Researcher: Which surface does the binder cover on this target, adenosylcobinamide kinase from Fretibacterium?

The target sequence: MFYFVSGAVRSGKGEWAERMAIELSPNSVRLYLATARAADPEMRRRVALHQASRSERGFCTLERERDLAPVASRIPEGATVLLECLGTWVANEMFDPAPTPGGEAEPAALVADRVLEAVHVLLRRAQNLLIVSNDLFSDGVLYDAATEEYLRALGGLHVVLAREADHAVECVCGLARFAR

The starting binder, a 71-residue minibinder: RRETLREFLKSILEDAAKMLEEFKKSGGSSEDDKEDYELLKKVIKIIDKVLKDGDPKKEDLKKIIIILDQL

Predicted starting complex, target first:
């Protein structure tokens, strides 16, 4: 099963996705796929506290910032994978590492296609995959594209992943709503 | 006619400032609430600096996204 879990900042989407991953894996492996990169000591401490809490809840953490398709070889049969978060993953793919002469970021279409391909690879291995993403566009404004490549890539992926998911879940003020 | 990165960051700043003010009024009591309060203050400071220093860069956007995804 594929869950696409979205919501605004502090919507409770992460906690909901953790509870769902636990419910989906009562007798099977549950993996937390972390795309976050700790930039400073304060962030590192926060990440460590959350990782310890998740370990107590039976999650094994896999850390990988970009190029996630190879993670599939590390997913045991029957495993549930919680990927947090899509926005950070897209940023890592687009901006880091970018050994491009001239310092150009990759075009949004190429980044979105690469991310989507990796999601499909992960879906072939995981029994359940949950992808968590901040909804940076939920203010009612219709974007055909932001002027920045990142917002275009993320917005396009939100549309495609919500369409492909078995369950597209929107979290609002700690309440989950199934759009499909 | 599309929104720019500067306008996007101004929108995020407004939302973060509103959340911070609501935190001060309601006073979240959990350990997670206290960590989020500090992280909100941090992201507000970063966005303020970015908007003050000129046109936002992709590196600034990435830093801000990583922090927001922790919330």
């Amino acid at each position: 099963m594929f869950y696409f879990v979205s919501g605004a900042v502090r919507s409770g989407k992460g906690e909901w996705a953790e509870r769902m991953a636990i419910e989906l894996s009562p007798n099977s492996v549950r993996l937390y796929l972390a795309t976050a990169r700790a930039a400073d000591p304060e962030m590192r401490r926060r990440v460590a506290l959350h990782q310890a809490s998740r370990s107590e809840r039976g999650f094994c953490t896999l850390e990988r910032e970009r190029d996630l398709a190879p993670v599939a070889s590390r997913i045991p049969e029957g495993a549930t994978v919680l990927l947090e978060c899509l926005g950070t993953w897209v940023a890592n793919e687009m901006f880091d590492p970018a050994p491009t002469p001239g310092g150009e970021a990759e075009p949004a279409a190429l980044v979105a296609d690469r991310v989507l391909e990796a999601v499909h690879v992960l879906l072939r291995r995981a029994q359940n995959l949950l992808i968590v993403s901040n909804d940076l566009f939920s203010d009612g404004v219709l974007y055909d594209a932001a002027t920045e490549e990142y917002l275009r890539a993320l917005g396009g992926l939100h549309v495609v992943l919500a369409r492909e998911a078995d369950h597209a879940v929107e979290c609002v003020c700690g309440l989950a709503r199934f759009a499909r | 006619r599309r929104e720019t990165l500067r306008e996007f960051l101004k929108s995020i700043l407004e939302d973060a400032a509103k959340m911070l003010e609501e935190f001060k009024k309601s006073g979240g009591s959990s350990e997670d609430d206290k960590e989020d309060y500090e992280l909100l203050k941090k992201v507000i400071k970063i966005i303020d600096k970015v908007l003050k220093d000129g046109d936002p860069k992709k590196e600034d956007l990435k830093k801000i996204i990583i922090i927001l995804d922790q919330l």

Modeller: It covers the target's Val9–Arg10 loop, the helix bearing Met43 and Arg46, the stretch from Cys85 to Asp96, and a patch from Asn134 to Leu151. All structures and binding effects here are computed predictions, with no laboratory measurement behind them.

Researcher: The starting binder is our template, the best design so far. What does Ser11→Phe + Leu61→Ile + Lys62→Phe do to it?

Modeller: Predicted affinity falls sharply. Binder position 11 only grazes the target either way, while Ile61 loses leucine's contact with target Tyr150. Phe62 lies against target Arg37, Ala91 and Phe95 but cannot keep lysine's salt bridge to Asp96. Either loss could matter, and this round cannot separate them.

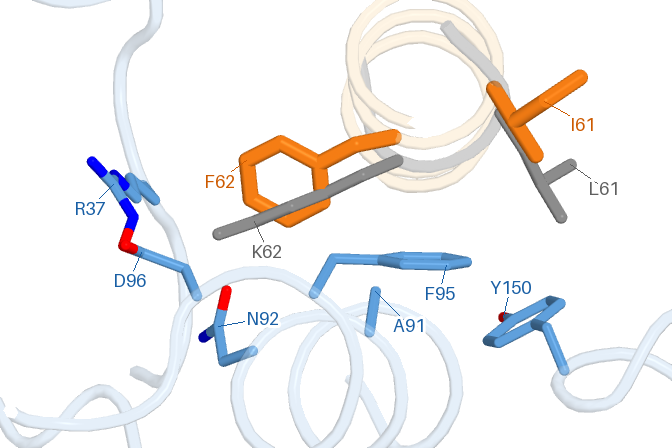
Lys62→Phe and Leu61→Ile near target Phe95, Asp96 and Tyr150, with old side chains gray, new ones orange and target residues blue. Each close-up shows one of several predicted models, with close polar atoms joined by dashes; the description keeps to bonds found in a majority of the models.

Researcher: What about Asp69→Asn?

Modeller: It is predicted to be deleterious. The binder's Asp69 hydrogen-bonds to target Asn134 and to Thr88, including its backbone. Asn69 rests against Cys85 and Gly87 without those bonds. The site probably prefers a carboxylate, whose oxygens both accept hydrogen bonds.

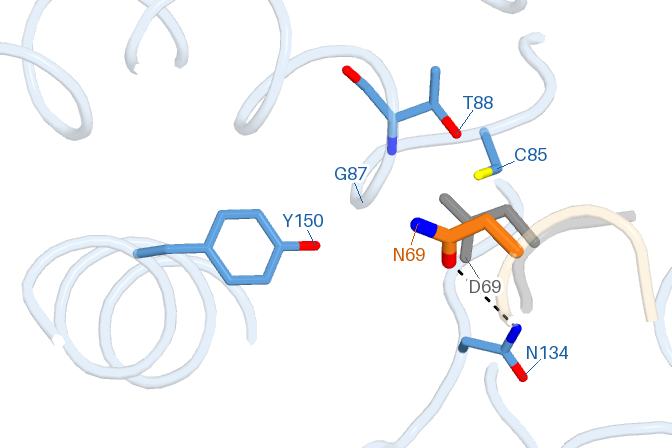
Asp69→Asn beside target Cys85, Gly87, Thr88 and Asn134.

Researcher: And Phe23→Ile + Lys42→His + Lys62→Arg?

Modeller: Predicted affinity rises greatly, and this becomes the template. Binder Ile23 keeps the contact with target Arg10. His42 trades a salt bridge with target Asp40 for a hydrogen bond, and also touches Glu42. Arg62 retains the bridge to target Asp96 and adds another to Glu65, a hydrogen bond to Asn92 and packing on Ala91. Its broad guanidinium group can serve several partners, but the gain belongs to the replacements as a set.

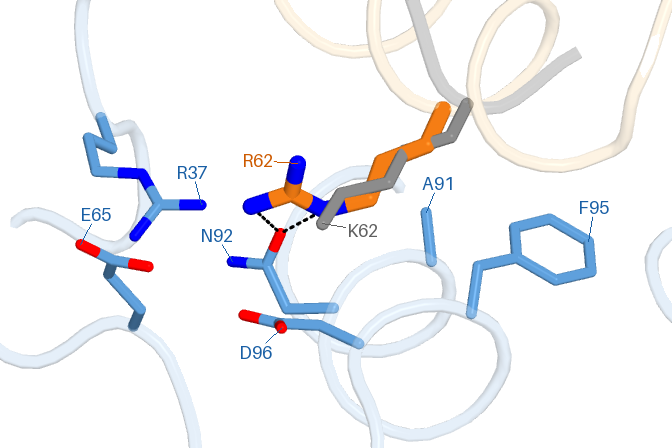
Lys62→Arg among target Glu65, Asn92, Phe95 and Asp96.

Researcher: How does Leu71→Val fare at the binder's C-terminus?

Modeller: It is predicted to be harmful. Valine keeps leucine's contact with target Val9 and the backbone hydrogen bond to Arg10, and even packs against Arg10. Elsewhere, binder Asp36 loses its salt bridge to target Arg46, so the shorter, branched side chain may disturb the neighbouring fit.

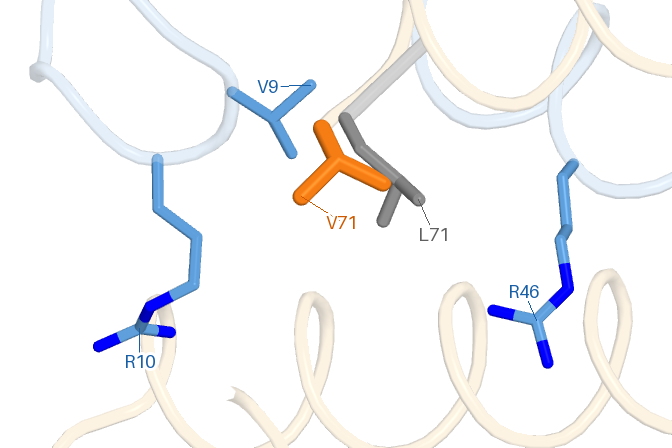
Leu71→Val with target Val9, Arg10 and Arg46.

Researcher: What happens with Thr4→Ser + Lys58→Ile + Asp69→Asn?

Modeller: Predicted affinity decreases. Binder position 4 remains marginal, and Ile58 touches target Phe95 and Ala146 as lysine does. Asn69 bonds to target Asn134 this time but again loses Thr88. It is the likeliest cause, being unfavourable on its own, though the others may contribute.

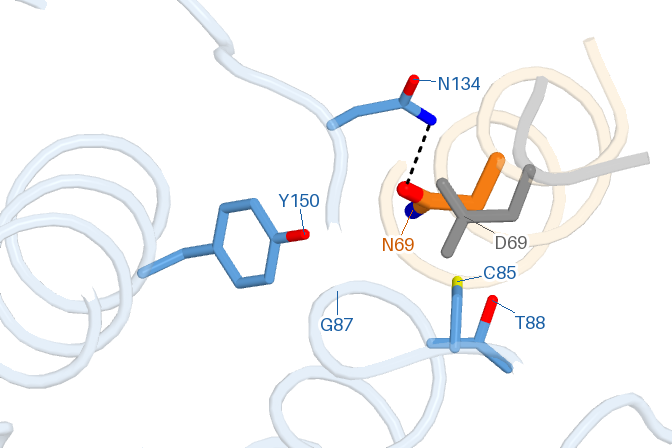
Asp69→Asn near target Thr88 and Asn134.

Researcher: What of Ile66→Val, in the binder's third helix?

Modeller: That is predicted to be neutral, so the template stays. Isoleucine touches target Thr88, whereas valine touches Ala36. The spot seems to accept either branched hydrophobic side chain.

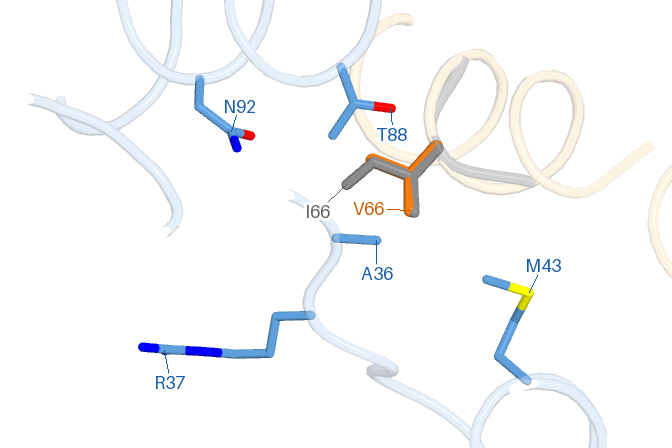
Ile66→Val near target Ala36 and Thr88.

Researcher: And Leu5→Gly, in the first helix?

Modeller: Predicted affinity falls. Both residues make a backbone hydrogen bond to target Asp144, so that contact does not explain it. Glycine's flexibility may loosen the start of the binder's helix.

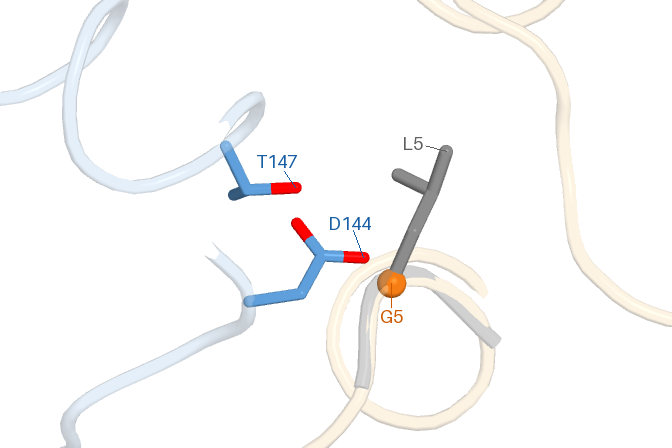
Leu5→Gly beside target Asp144 and Thr147.

Researcher: What does Asp36→Tyr do in the second helix?

Modeller: It is predicted to be strongly deleterious. The binder's Asp36 forms salt bridges with target Arg10 and Arg46, whereas tyrosine merely lies against Arg10. Binder Met19 and Ile23 also lose touch with Arg10. A compact negative group apparently suits these arginines far better than a bulky neutral ring.

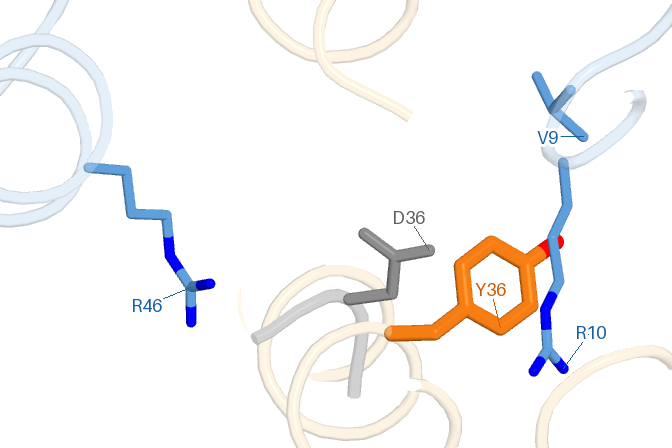
Asp36→Tyr with target Val9, Arg10 and Arg46.

Researcher: How about Ile65→Leu?

Modeller: Predicted affinity decreases steeply. Binder Ile65 sits against target Ala91 and Tyr150. Leucine keeps Tyr150 but exchanges Ala91 for Phe137, and binder Arg62 comes away from target Phe95. The isomers are similarly hydrophobic, so the position of the branch probably matters in this template.

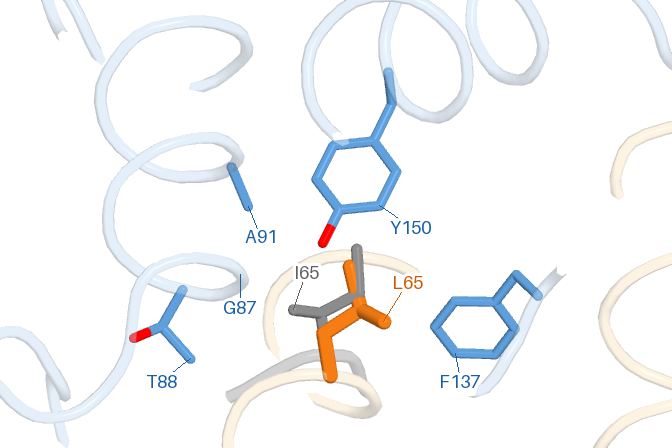
Ile65→Leu among target Ala91, Phe137 and Tyr150.

Researcher: What comes of Leu5→His + Leu39→Trp + Arg62→Tyr?

Modeller: The combination is predicted to be very harmful. The binder shifts on the target. His5 touches target Leu142 instead of bonding to Asp144, and Trp39 adds Met43 to leucine's contact with Arg46. Tyr62 still bonds to target Asn92 and reaches Arg37, but the salt bridges to Glu65 and Asp96 vanish. Losing that charge may hurt, although no single replacement can be blamed.

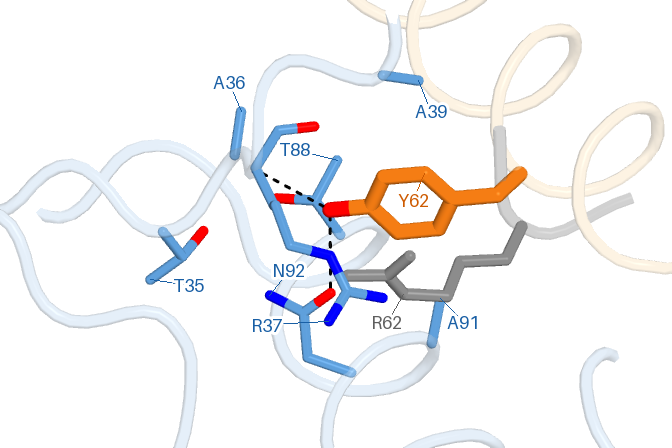
Arg62→Tyr near target Arg37, Ala91 and Asn92.

Researcher: And Arg2→Asn, in the binder's N-terminal loop?

Modeller: Predicted affinity falls. Arg2 lies along target Tyr143 and hydrogen-bonds to its backbone, while asparagine finds no stable partner. Binder Glu3 also lets go of target Val141, Leu142 and Tyr143, suggesting that arginine's reach helps hold this end in place.

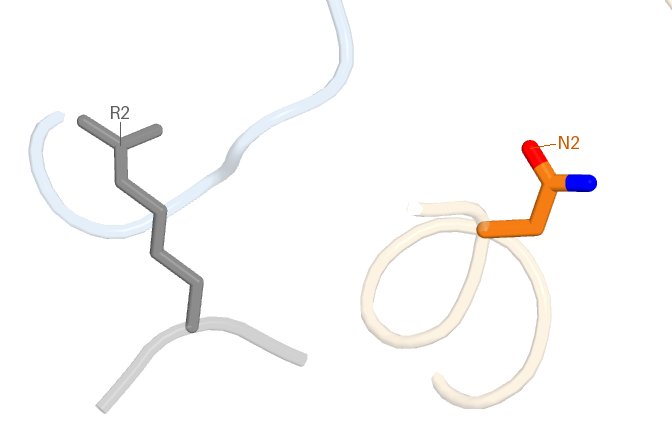
Arg2→Asn, with the old binder overlaid on the new pose and no target residue near enough to draw.

Researcher: What about Leu5→Met?

Modeller: It is predicted to be beneficial, and the template now carries it. The backbone hydrogen bond to target Asp144 is unchanged, and no new contact explains the gain. Methionine favours helices and is unbranched, so it may settle here more easily than leucine without being as floppy as glycine.

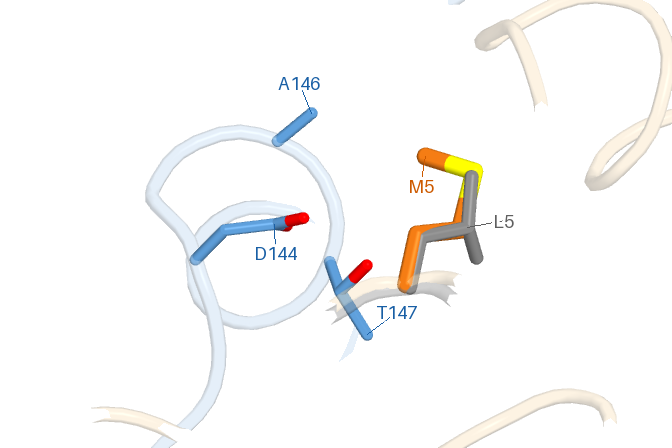
Leu5→Met beside target Asp144, Ala146 and Thr147.

Researcher: How does Lys58→Asp turn out?

Modeller: Predicted affinity decreases. The binder's Lys58 spans target Phe95 and Ala146, while aspartate touches only Phe95. A short, negative side chain is probably a poor substitute for lysine's long hydrocarbon stem on this nonpolar patch.

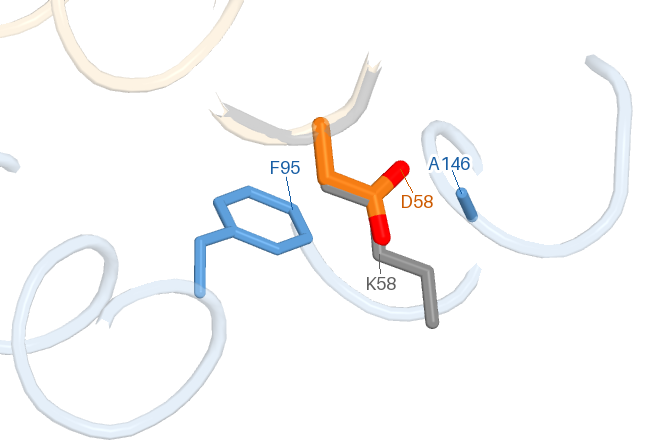
Lys58→Asp next to target Phe95 and Ala146.

Researcher: And Ile65→Leu + Ile67→Met + Leu68→Tyr?

Modeller: Together they are predicted to be harmless but no improvement, so the template stands. Binder Leu65 again keeps target Tyr150 and loses Ala91, and Met67 preserves the contact with Met43. Tyr68 gives up a backbone hydrogen bond to target Asn134 and packs against Val9 and Leu136. Since Leu65 alone carries a large predicted cost, its companions may compensate, perhaps through that ring.

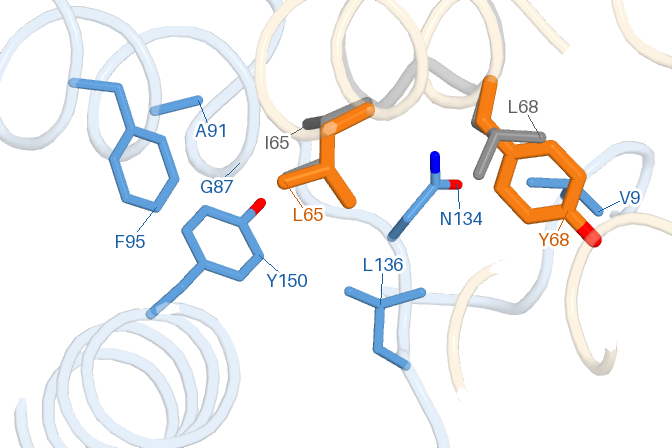
Ile65→Leu and Leu68→Tyr near target Val9, Ala91, Leu136 and Tyr150.

Researcher: What does Ile23→Met change?

Modeller: Predicted affinity stays about level, and the template keeps isoleucine. Both side chains rest on target Arg10, as the original phenylalanine does, so this contact seems tolerant of different hydrophobic shapes.

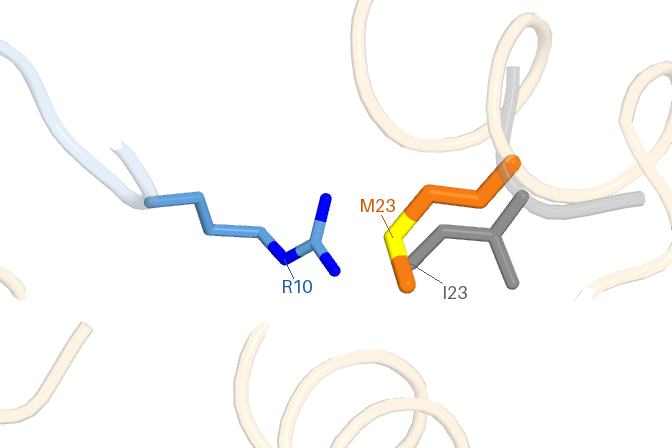
Ile23→Met against target Arg10.

Researcher: What about Phe8→Met + Ile66→Val + Leu68→Pro?

Modeller: Predicted affinity falls drastically. In the template, Phe8 packs against target Tyr143, Thr147 and Leu151, Ile66 touches Ala36 and Thr88, and Leu68's backbone bonds to Asn134. The variant cannot be placed reliably, so its contacts are unknown. Val66 is tolerated alone, which casts suspicion on the lost aromatic ring or on proline distorting the third helix.

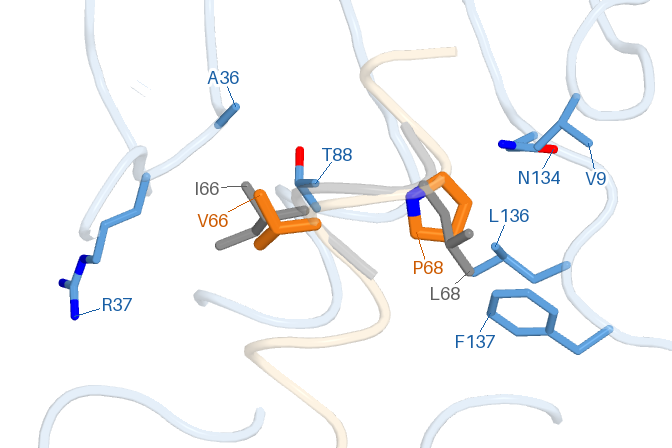
Ile66→Val and Leu68→Pro near target Ala36, Thr88 and Asn134.

Researcher: Which design is best overall?

Modeller: The one carrying Leu5→Met + Phe23→Ile + Lys42→His + Lys62→Arg. Its predicted affinity is far above the starting binder's, and its interface is modelled with confidence.

Its sequence: RRETMREFLKSILEDAAKMLEEIKKSGGSSEDDKEDYELLKHVIKIIDKVLKDGDPKKEDLRKIIIILDQL

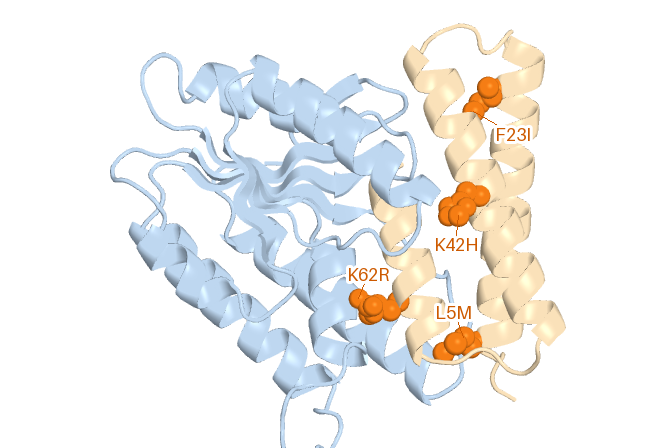
The final complex, with the target pale blue, the binder pale orange and side chains that differ from the start as orange spheres.

Researcher: So what does this target want from a binder?

Modeller: The predictions favour aspartate at binder position 36, facing target Arg10 and Arg46, and at 69, accepting hydrogen bonds from Thr88 and Asn134. They favour arginine at binder position 2, along target Tyr143. Arg62 and His42 belong to the best combination, though neither is tested alone, and in the final model Arg62 bonds to target Asn92 and touches Asp96 without its earlier salt bridges.

For packing, they favour the binder's Ile65 against target Ala91 and Tyr150, Leu71 against Val9, and Lys58 across Phe95 and Ala146, along with methionine at binder position 5. Binder positions 23 and 66 tolerate similar hydrophobic residues. The predictions argue against neutralising either aspartate, shortening the side chains at 2, 58 or 71, placing glycine at 5, or using leucine at 65 on its own. Aromatics at 62, proline at 68 and loss of Phe8 are also suspect, though only from combined replacements.